The target is a Cdc6 C-terminal domain-containing protein from Thermococcaceae.

Target sequence: MIEKIIQTLVDWGMVPHRQKTKAETIRTITNMLEAIKHEYDGKLPRWELKHFVQRFSRNSGFSERQIYRYINSLRALGFLDDYVELSTGKHYIVLSKRFGSRMLDLYRKYRAWLEE

Starting nanobody, numbered sequentially along the chain: EVQLVESGGRLVRTGGSLRLSCAASGYDKSIPYAGWFRQAPGKEREVVATISRSGGNTWYADSVKGRFTISRDNAKNTVYLQMNSLKPEDTAVYYCARIRGYILHTDPDVSVAYWGQGTQVTVSS

Folding the sequences together gives this model.
């Protein structure tokens, strides 16, 4: 479940949060990723981003500015990326495998160091 | 296999113009786009402009729209980037590429089949 991954990253300080709102941070980020995956088939149209942010701001009580910050954290971690369809010039925010690739790389490097 | 060689990068003044060229050897019909990317110091590589094989479909990043023009000469197997009204923010290594039908901004290797080696553009104030 993606929630456990997000909880771990928040606990590690990889996603800025206030301790008082930690649980809501985890819930909000989890719900945004689930919505992109299941409601948008992994591709959120960029022209729908403002409405997406407004929705999760209302649902969580976080400001729109804070929701944008969470989205940028998810980009930096490699859960989200920017996608351009070249035939149309249309932009999307997409779920990305980059986070998983980074974790696998780190695991391989750490295991190699242990087995030396 | 396709090999790409960029040329034309140099130092220019703010407000100046510069044309980059990308000569290709070989051809891969399964890779329908060509384009230019750039990487400034300390920043991630970003797409600048793309062009379809026919030349009829072009796309530009917002930061260069109206200032840069991508073009191609299929007889010479060469793609060009005309850069006008250059700004210090345009300082970067410029790479030409052959591209699938999309771009992933932080992982261009996924959509890019072939890269050039890069040419340095420096815009002085």
């Amino acid at each position: 479940m993606i929630e456990k991954i997000i909880q771990t990253l928040v606990d590690w300080g990889m996603v800025p949060h206030r301790q008082k709102t930690k649980a809501e941070t985890i819930r909000t980020i989890t719900n945004m990723l689930e919505a992109i995956k299941h409601e948008y088939d992994g591709k959120l149209p960029r022209w729908e981003l403002k409405h997406f942010v407004q929705r999760f701001s209302r649902n969580s009580g976080f400001s729109e500015r804070q929701i944008y910050r969470y989205i940028n954290s998810l980009r930096a971690l490699g859960f989200l990326d920017d996608y351009v369809e070249l035939s149309t010039g249309k932009h999307y925010i997409v779920l990305s495998k980059r986070f998983g690739s980074r974790m696998l790389d780190l695991y391989r490097k750490y295991r190699a160091w242990l087995e030396e | 296999e396709v090999q790409l060689v960029e040329s034309g990068g140099r130092l220019v003044r703010t407000g100046g113009s510069l044309r980059l060229s990308c000569a290709a050897s070989g051809y891969d019909k399964s890779i329908p786009y060509a384009g230019w990317f750039r990487q400034a110091p300390g920043k991630e590589r970003e797409v600048v402009a793309t062009i379809s094989r026919s030349g009829g479909n072009t796309w530009y990043a917002d930061s260069v729209k109206g200032r840069f023009t991508i073009s191609r000469d299929n007889a010479k197997n060469t793609v060009y980037l005309q850069m006008n009204s250059l700004k210090p923010e345009d300082t970067a290594v410029y790479y030409c590429a052959r591209i699938r039908g999309y771009i992933l901004h932080t992982d261009p290797d996924v959509s890019v089949a072939y890269w050039g080696q890069g040419t340095q553009v420096t815009v002085s104030s």

All structures and binding outcomes described here are computed predictions, and none has been measured experimentally.

Mutating binder tyrosine 33 to phenylalanine, within CDR1, is predicted to disfavor binding. Tyr33 rests against target Leu86, whereas the mutant cannot be placed reliably on the target. Because only the hydroxyl is removed, this group probably matters in addition to the ring. The starting sequence remains the working design.

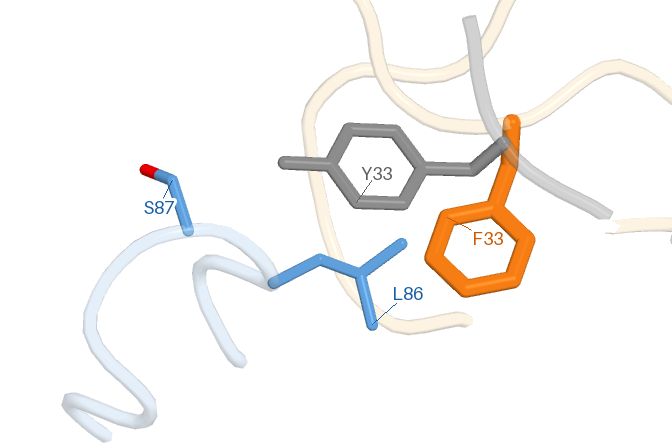
Binder tyrosine 33 to phenylalanine is shown with target Leu86 and Ser87, with the old side chain gray, the new one orange and target residues blue. Only one of the repeated predictions is pictured each time, with dashes for its possible hydrogen bonds; a bond that most other predictions lack is treated as absent in the text.

The model suggests that mutating threonine 106 to arginine, in CDR3, leaves affinity much higher than before. Thr106 lies against target Asp81 and hydrogen-bonds to it, while its backbone bonds to target Asp81 and Arg98. Arg106 keeps the backbone bonds, forms salt bridges with target Asp81 and Asp82, and extends its packing to target Arg75 and Arg98. Elsewhere, binder Glu44 pairs with target Arg98, and binder His105 gains contacts with target Asp81 and Val84. A long, positive side chain appears to suit the acidic pair well enough to offset the nearby like charge of Arg75. This mutant becomes the working design.

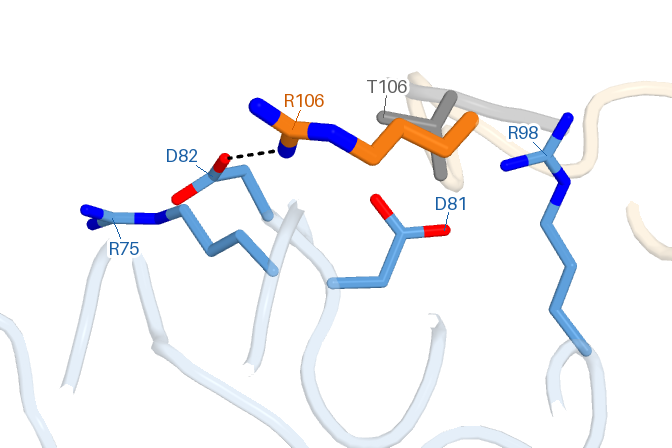
Binder threonine 106 to arginine is shown with target Arg75, Asp81, Asp82 and Arg98.

With histidine 105 mutated to isoleucine in CDR3, predicted binding rises. Both residues make backbone hydrogen bonds with target Asp81 and Asp82 and sit against Asp82. Ile105 gives up the histidine's contact with target Val84, which binder Ile103 now packs against. An aliphatic side chain of this size may fit beside the target strand better than the polar imidazole. The mutation is carried forward.

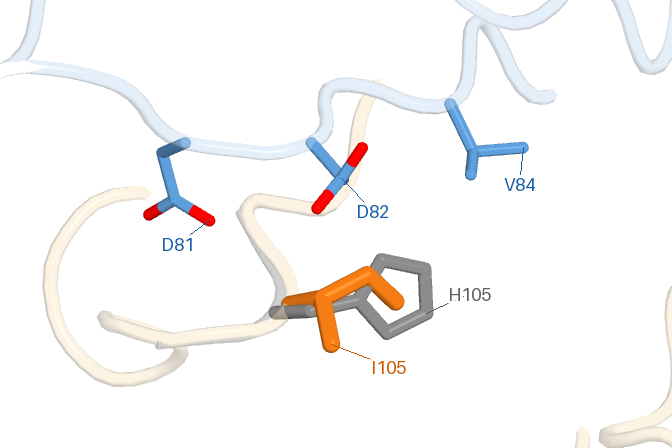
Binder histidine 105 to isoleucine is shown with target Asp81, Asp82 and Val84.

Modelling of proline 32 to asparagine, in CDR1, places the mutant above the working design. Neither residue maintains contact with the target, so the contacts do not explain the gain. Removing proline's backbone constraint might help the loop position the adjacent Tyr33. Asn32 joins Ile105 and Arg106 in the working design.

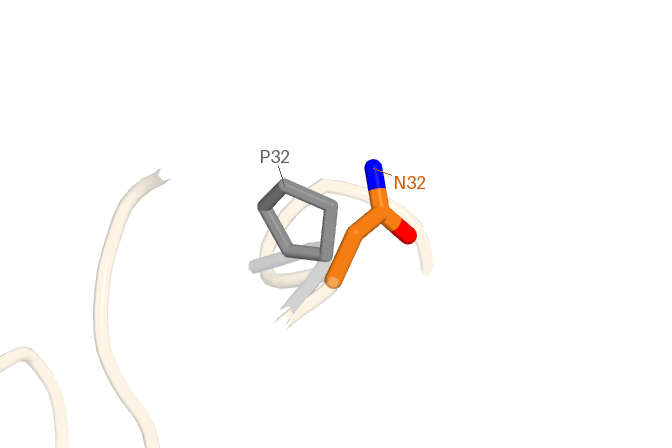
Binder proline 32 to asparagine is shown, with no target residue near enough to draw.

Mutating tyrosine 102 to tryptophan in CDR3 has essentially no effect on predicted binding. Either ring packs against target Tyr83, which suggests that tyrosine already supplies the aromatic surface this contact can use. The working design keeps Tyr102.

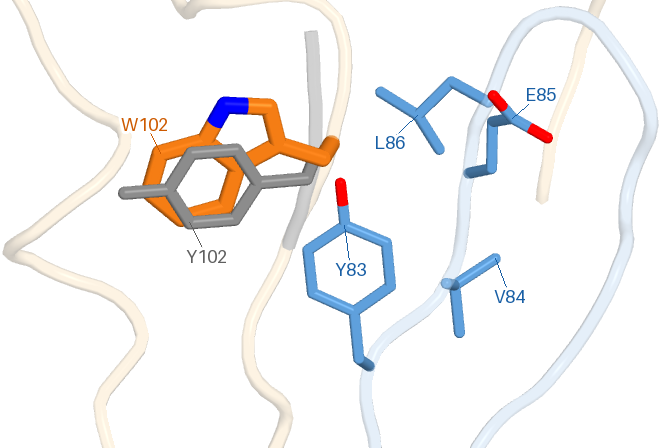
Binder tyrosine 102 to tryptophan is shown with target Tyr83, Val84, Glu85 and Leu86.

Mutating isoleucine 105 to valine makes computed binding much weaker. Val105 preserves the backbone hydrogen bonds to target Asp81 and Asp82 and still touches Asp82, but binder Trp59 loses its contact with target Leu86. The local contacts do not account for so large a drop, although the shorter side chain may fill its space less well and let the binder shift. Ile105 is retained.

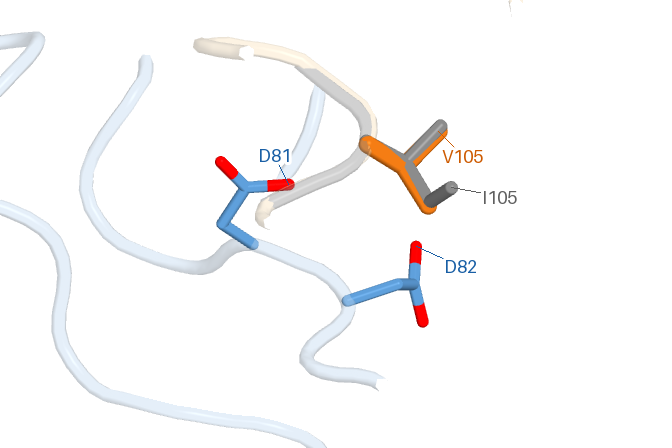
Binder isoleucine 105 to valine is shown with target Asp81 and Asp82.

Within CDR3, leucine 104 to serine strongly disfavors binding in the model. Leu104 lies across target Asp81 and Tyr83. Ser104 still touches Tyr83 and hydrogen-bonds to Asp81, and binder Ile105 gains contact with target Val84. However, the backbones of binder Ile105 and Asp107 lose their bonds to Asp81, and binder Trp59 leaves target Leu86. Leucine's hydrophobic bulk seems to seat the loop in a way that a small polar group cannot. Leu104 stays.

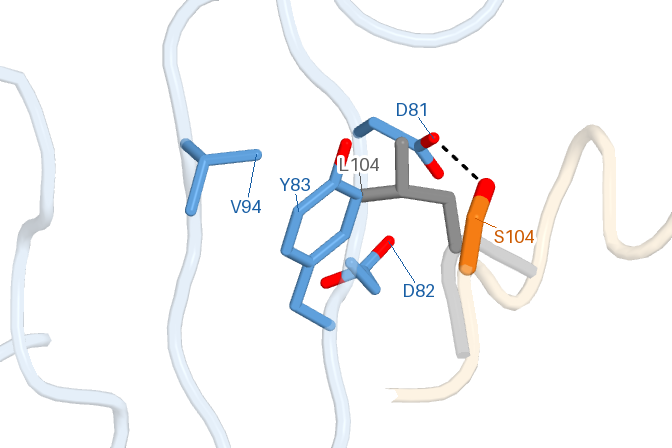
Binder leucine 104 to serine is shown with target Asp81, Asp82, Tyr83 and Val94.

The model indicates that isoleucine 99 to arginine, in CDR3, leaves affinity far lower than before. Ile99 only grazes target Leu86, yet the mutant has no dependable bound arrangement. A long, charged side chain may be poorly tolerated near this hydrophobic contact, or may disturb the shape of the loop. The mutation is dropped.

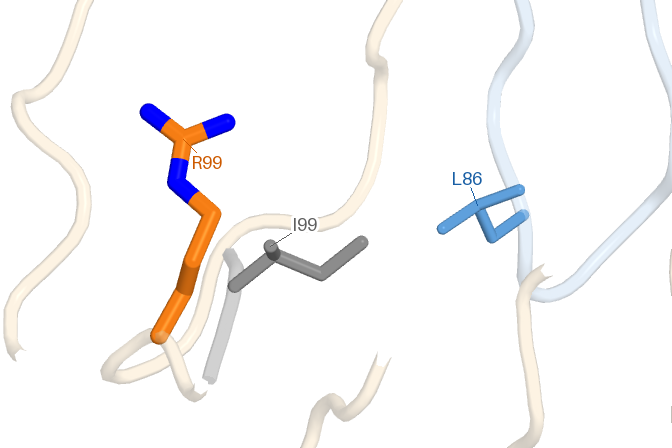
Binder isoleucine 99 to arginine is overlaid on the earlier design's pose, with target Leu86 drawn.

When arginine 100 is mutated to tyrosine in CDR3, predicted binding stays about level. Both side chains make only marginal contact with target Leu86. The tolerance of such different chemistry suggests that this side chain contributes little to the interface. Arg100 remains.

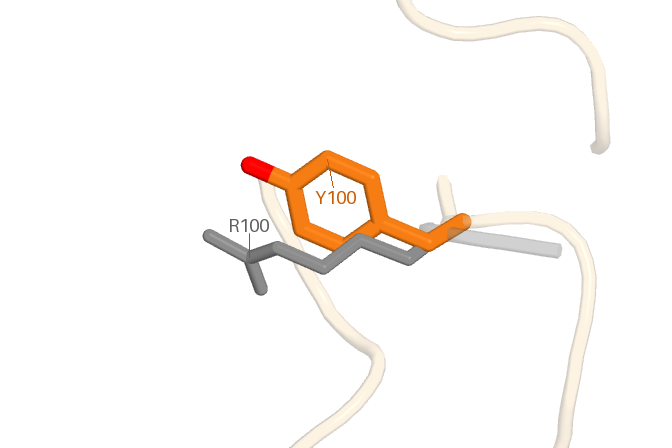
Binder arginine 100 to tyrosine is shown, with no target residue near enough to draw.

The prediction for leucine 104 to proline places it far below the working design. Leu104 packs against target Asp81 and Tyr83, while the mutant yields no trustworthy complex to compare. The flanking binder residues, Ile103 and Ile105, pair backbone to backbone with the target strand, and proline's constrained ring probably disrupts the geometry this requires. Leu104 is again kept.

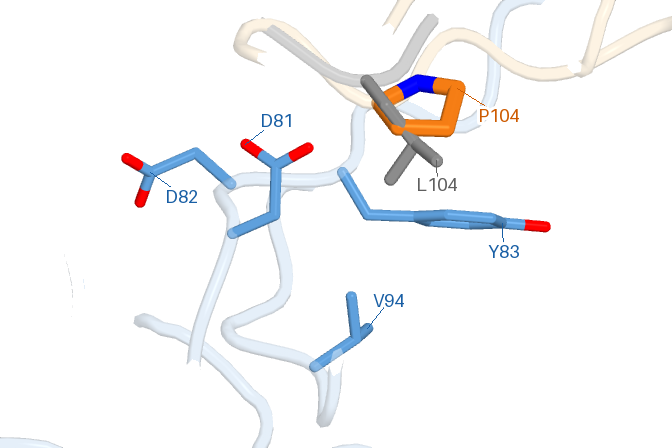
Binder leucine 104 to proline is shown with target Asp81, Asp82, Tyr83 and Val94.

Mutating isoleucine 105 to leucine has no appreciable effect on modelled binding. Leu105 reproduces the backbone bonds to target Asp81 and Asp82 and the packing against Asp82. Taken with the histidine and valine results, this suggests a preference for an aliphatic side chain larger than valine, regardless of where it branches. The working design keeps Ile105.

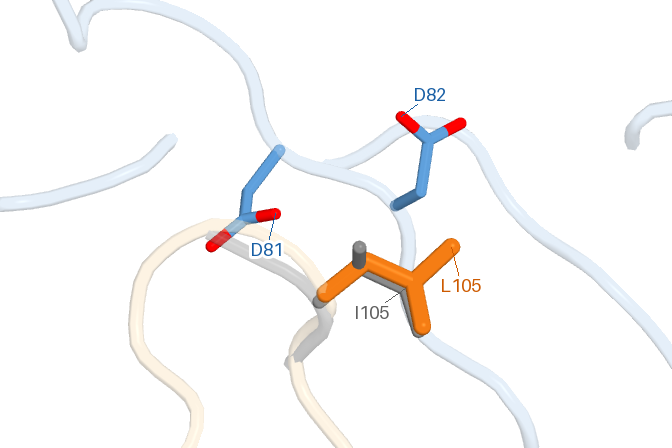
Binder isoleucine 105 to leucine is shown with target Asp81 and Asp82.

Mutating tyrosine 102 to asparagine is expected to make binding much weaker. Asn102 stays in contact with target Tyr83 and adds a hydrogen bond to it. Since tryptophan is tolerated here, broad aromatic packing appears to be worth more than a polar bond from a small amide. Tyr102 is retained.

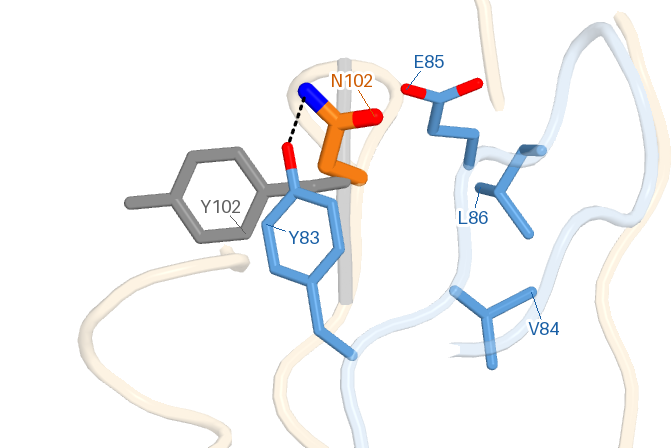
Binder tyrosine 102 to asparagine is shown with target Tyr83, Val84, Glu85 and Leu86.

Aspartate 107 to glutamine, within CDR3, has a roughly neutral influence on predicted binding. Asp107 bonds through its backbone to target Asp81 and rests against target Arg98. Gln107 keeps the Arg98 contact and hydrogen-bonds to target Asp81 and Ser96, and binder Arg106 regains packing against Arg98. These gains may merely balance the loss of a negative charge near that target arginine. Asp107 stays.

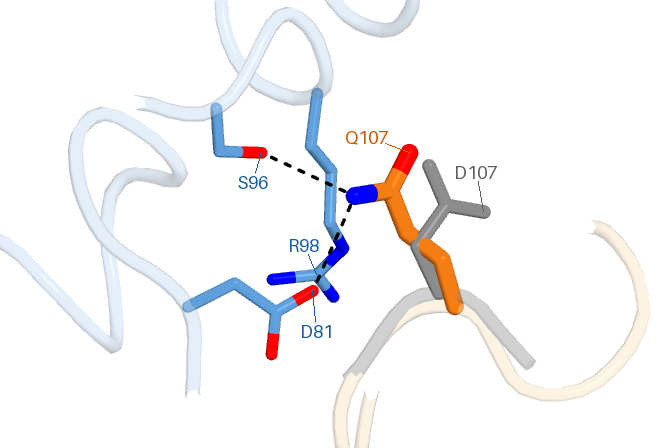
Binder aspartate 107 to glutamine is shown with target Asp81, Ser96 and Arg98.

According to the model, aspartate 107 to tryptophan leaves affinity far lower. Trp107 keeps the backbone bond to target Asp81 and spreads beyond target Arg98 onto Lys97 and Ser101. Binder Ile105 gains contact with target Val84, but binder Trp59 loses target Leu86. The bulky indole may suit this polar surface poorly and displace the binder in a way that glutamine does not. The mutation is not kept.

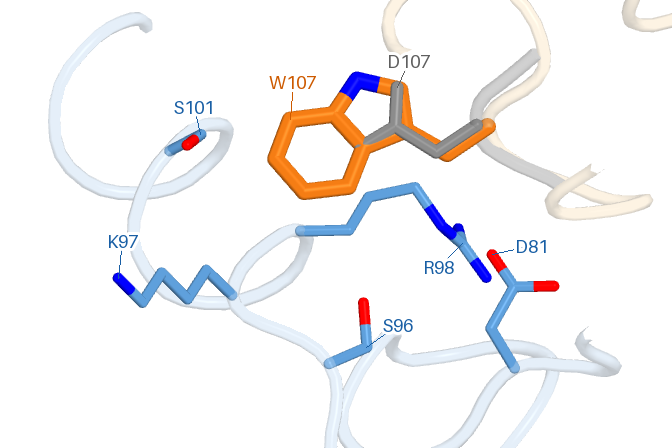
Binder aspartate 107 to tryptophan is shown with target Asp81, Ser96, Lys97, Arg98 and Ser101.

With tyrosine 33 mutated to valine, computed binding drops sharply. In the working design, Tyr33 both packs against target Leu86 and hydrogen-bonds to the backbone of target Ser87. Val33 scarcely reaches Leu86 and cannot form that bond, although binder Ile105 gains contact with target Val84. Together with the phenylalanine mutant, this suggests that both the reach of the ring and its hydroxyl matter. Tyr33 is retained.

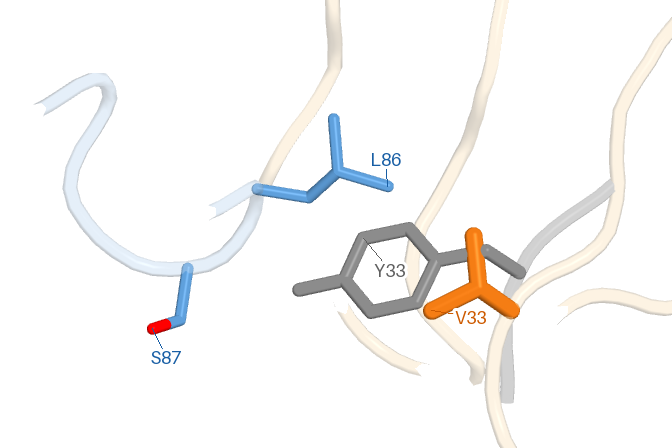
Binder tyrosine 33 to valine is shown with target Leu86 and Ser87.

The best design overall combines proline 32 to asparagine, histidine 105 to isoleucine and threonine 106 to arginine. It is predicted to bind far better than the starting nanobody, and its interface is modelled with confidence.

Final sequence: EVQLVESGGRLVRTGGSLRLSCAASGYDKSINYAGWFRQAPGKEREVVATISRSGGNTWYADSVKGRFTISRDNAKNTVYLQMNSLKPEDTAVYYCARIRGYILIRDPDVSVAYWGQGTQVTVSS

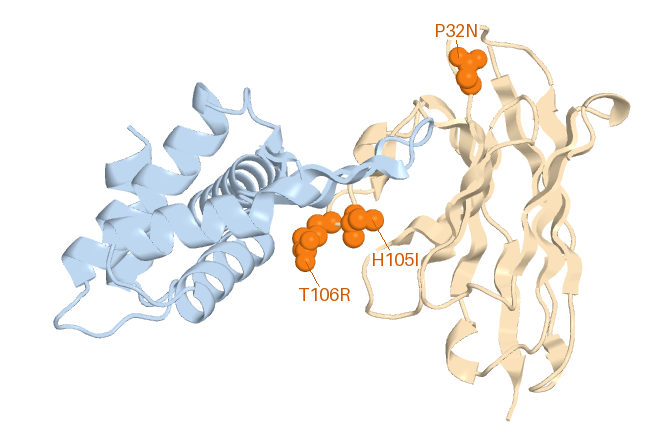
The final complex is shown with the target pale blue, the binder pale orange and side chains that differ from the start as orange spheres.

The predictions favor a binder whose CDR3 runs along the target from Asp81 to Leu86, with binder Gly101, Ile103 and Ile105 pairing backbone to backbone with target Leu86, Val84 and Asp82, respectively. On this stretch of the binder they favor an aromatic residue at 102 against target Tyr83, leucine at 104, and isoleucine or leucine at 105. Arginine is preferred to threonine at 106, near the target's acidic pair. Its salt bridges do not persist in the final model, however, where it packs against target Arg75 and Asp81 and keeps a backbone bond to Asp81.

At the other end of the site, binder Tyr33, Thr50, Trp59 and Ile103 surround target Leu86, while binder Tyr33 and Asn57 hydrogen-bond to the adjoining target backbone. Asparagine is favored over proline at binder position 32, despite having no stable target contact. Position 100 accepts arginine or tyrosine, and 107 accepts aspartate or glutamine.

The predictions argue against removing the hydroxyl or ring at binder position 33, introducing arginine at 99, shrinking the side chains at 102, 104 or 105, and placing proline at 104 or tryptophan at 107. At 102 and 104 in particular, they favor keeping hydrophobic packing over trading it for a new hydrogen bond.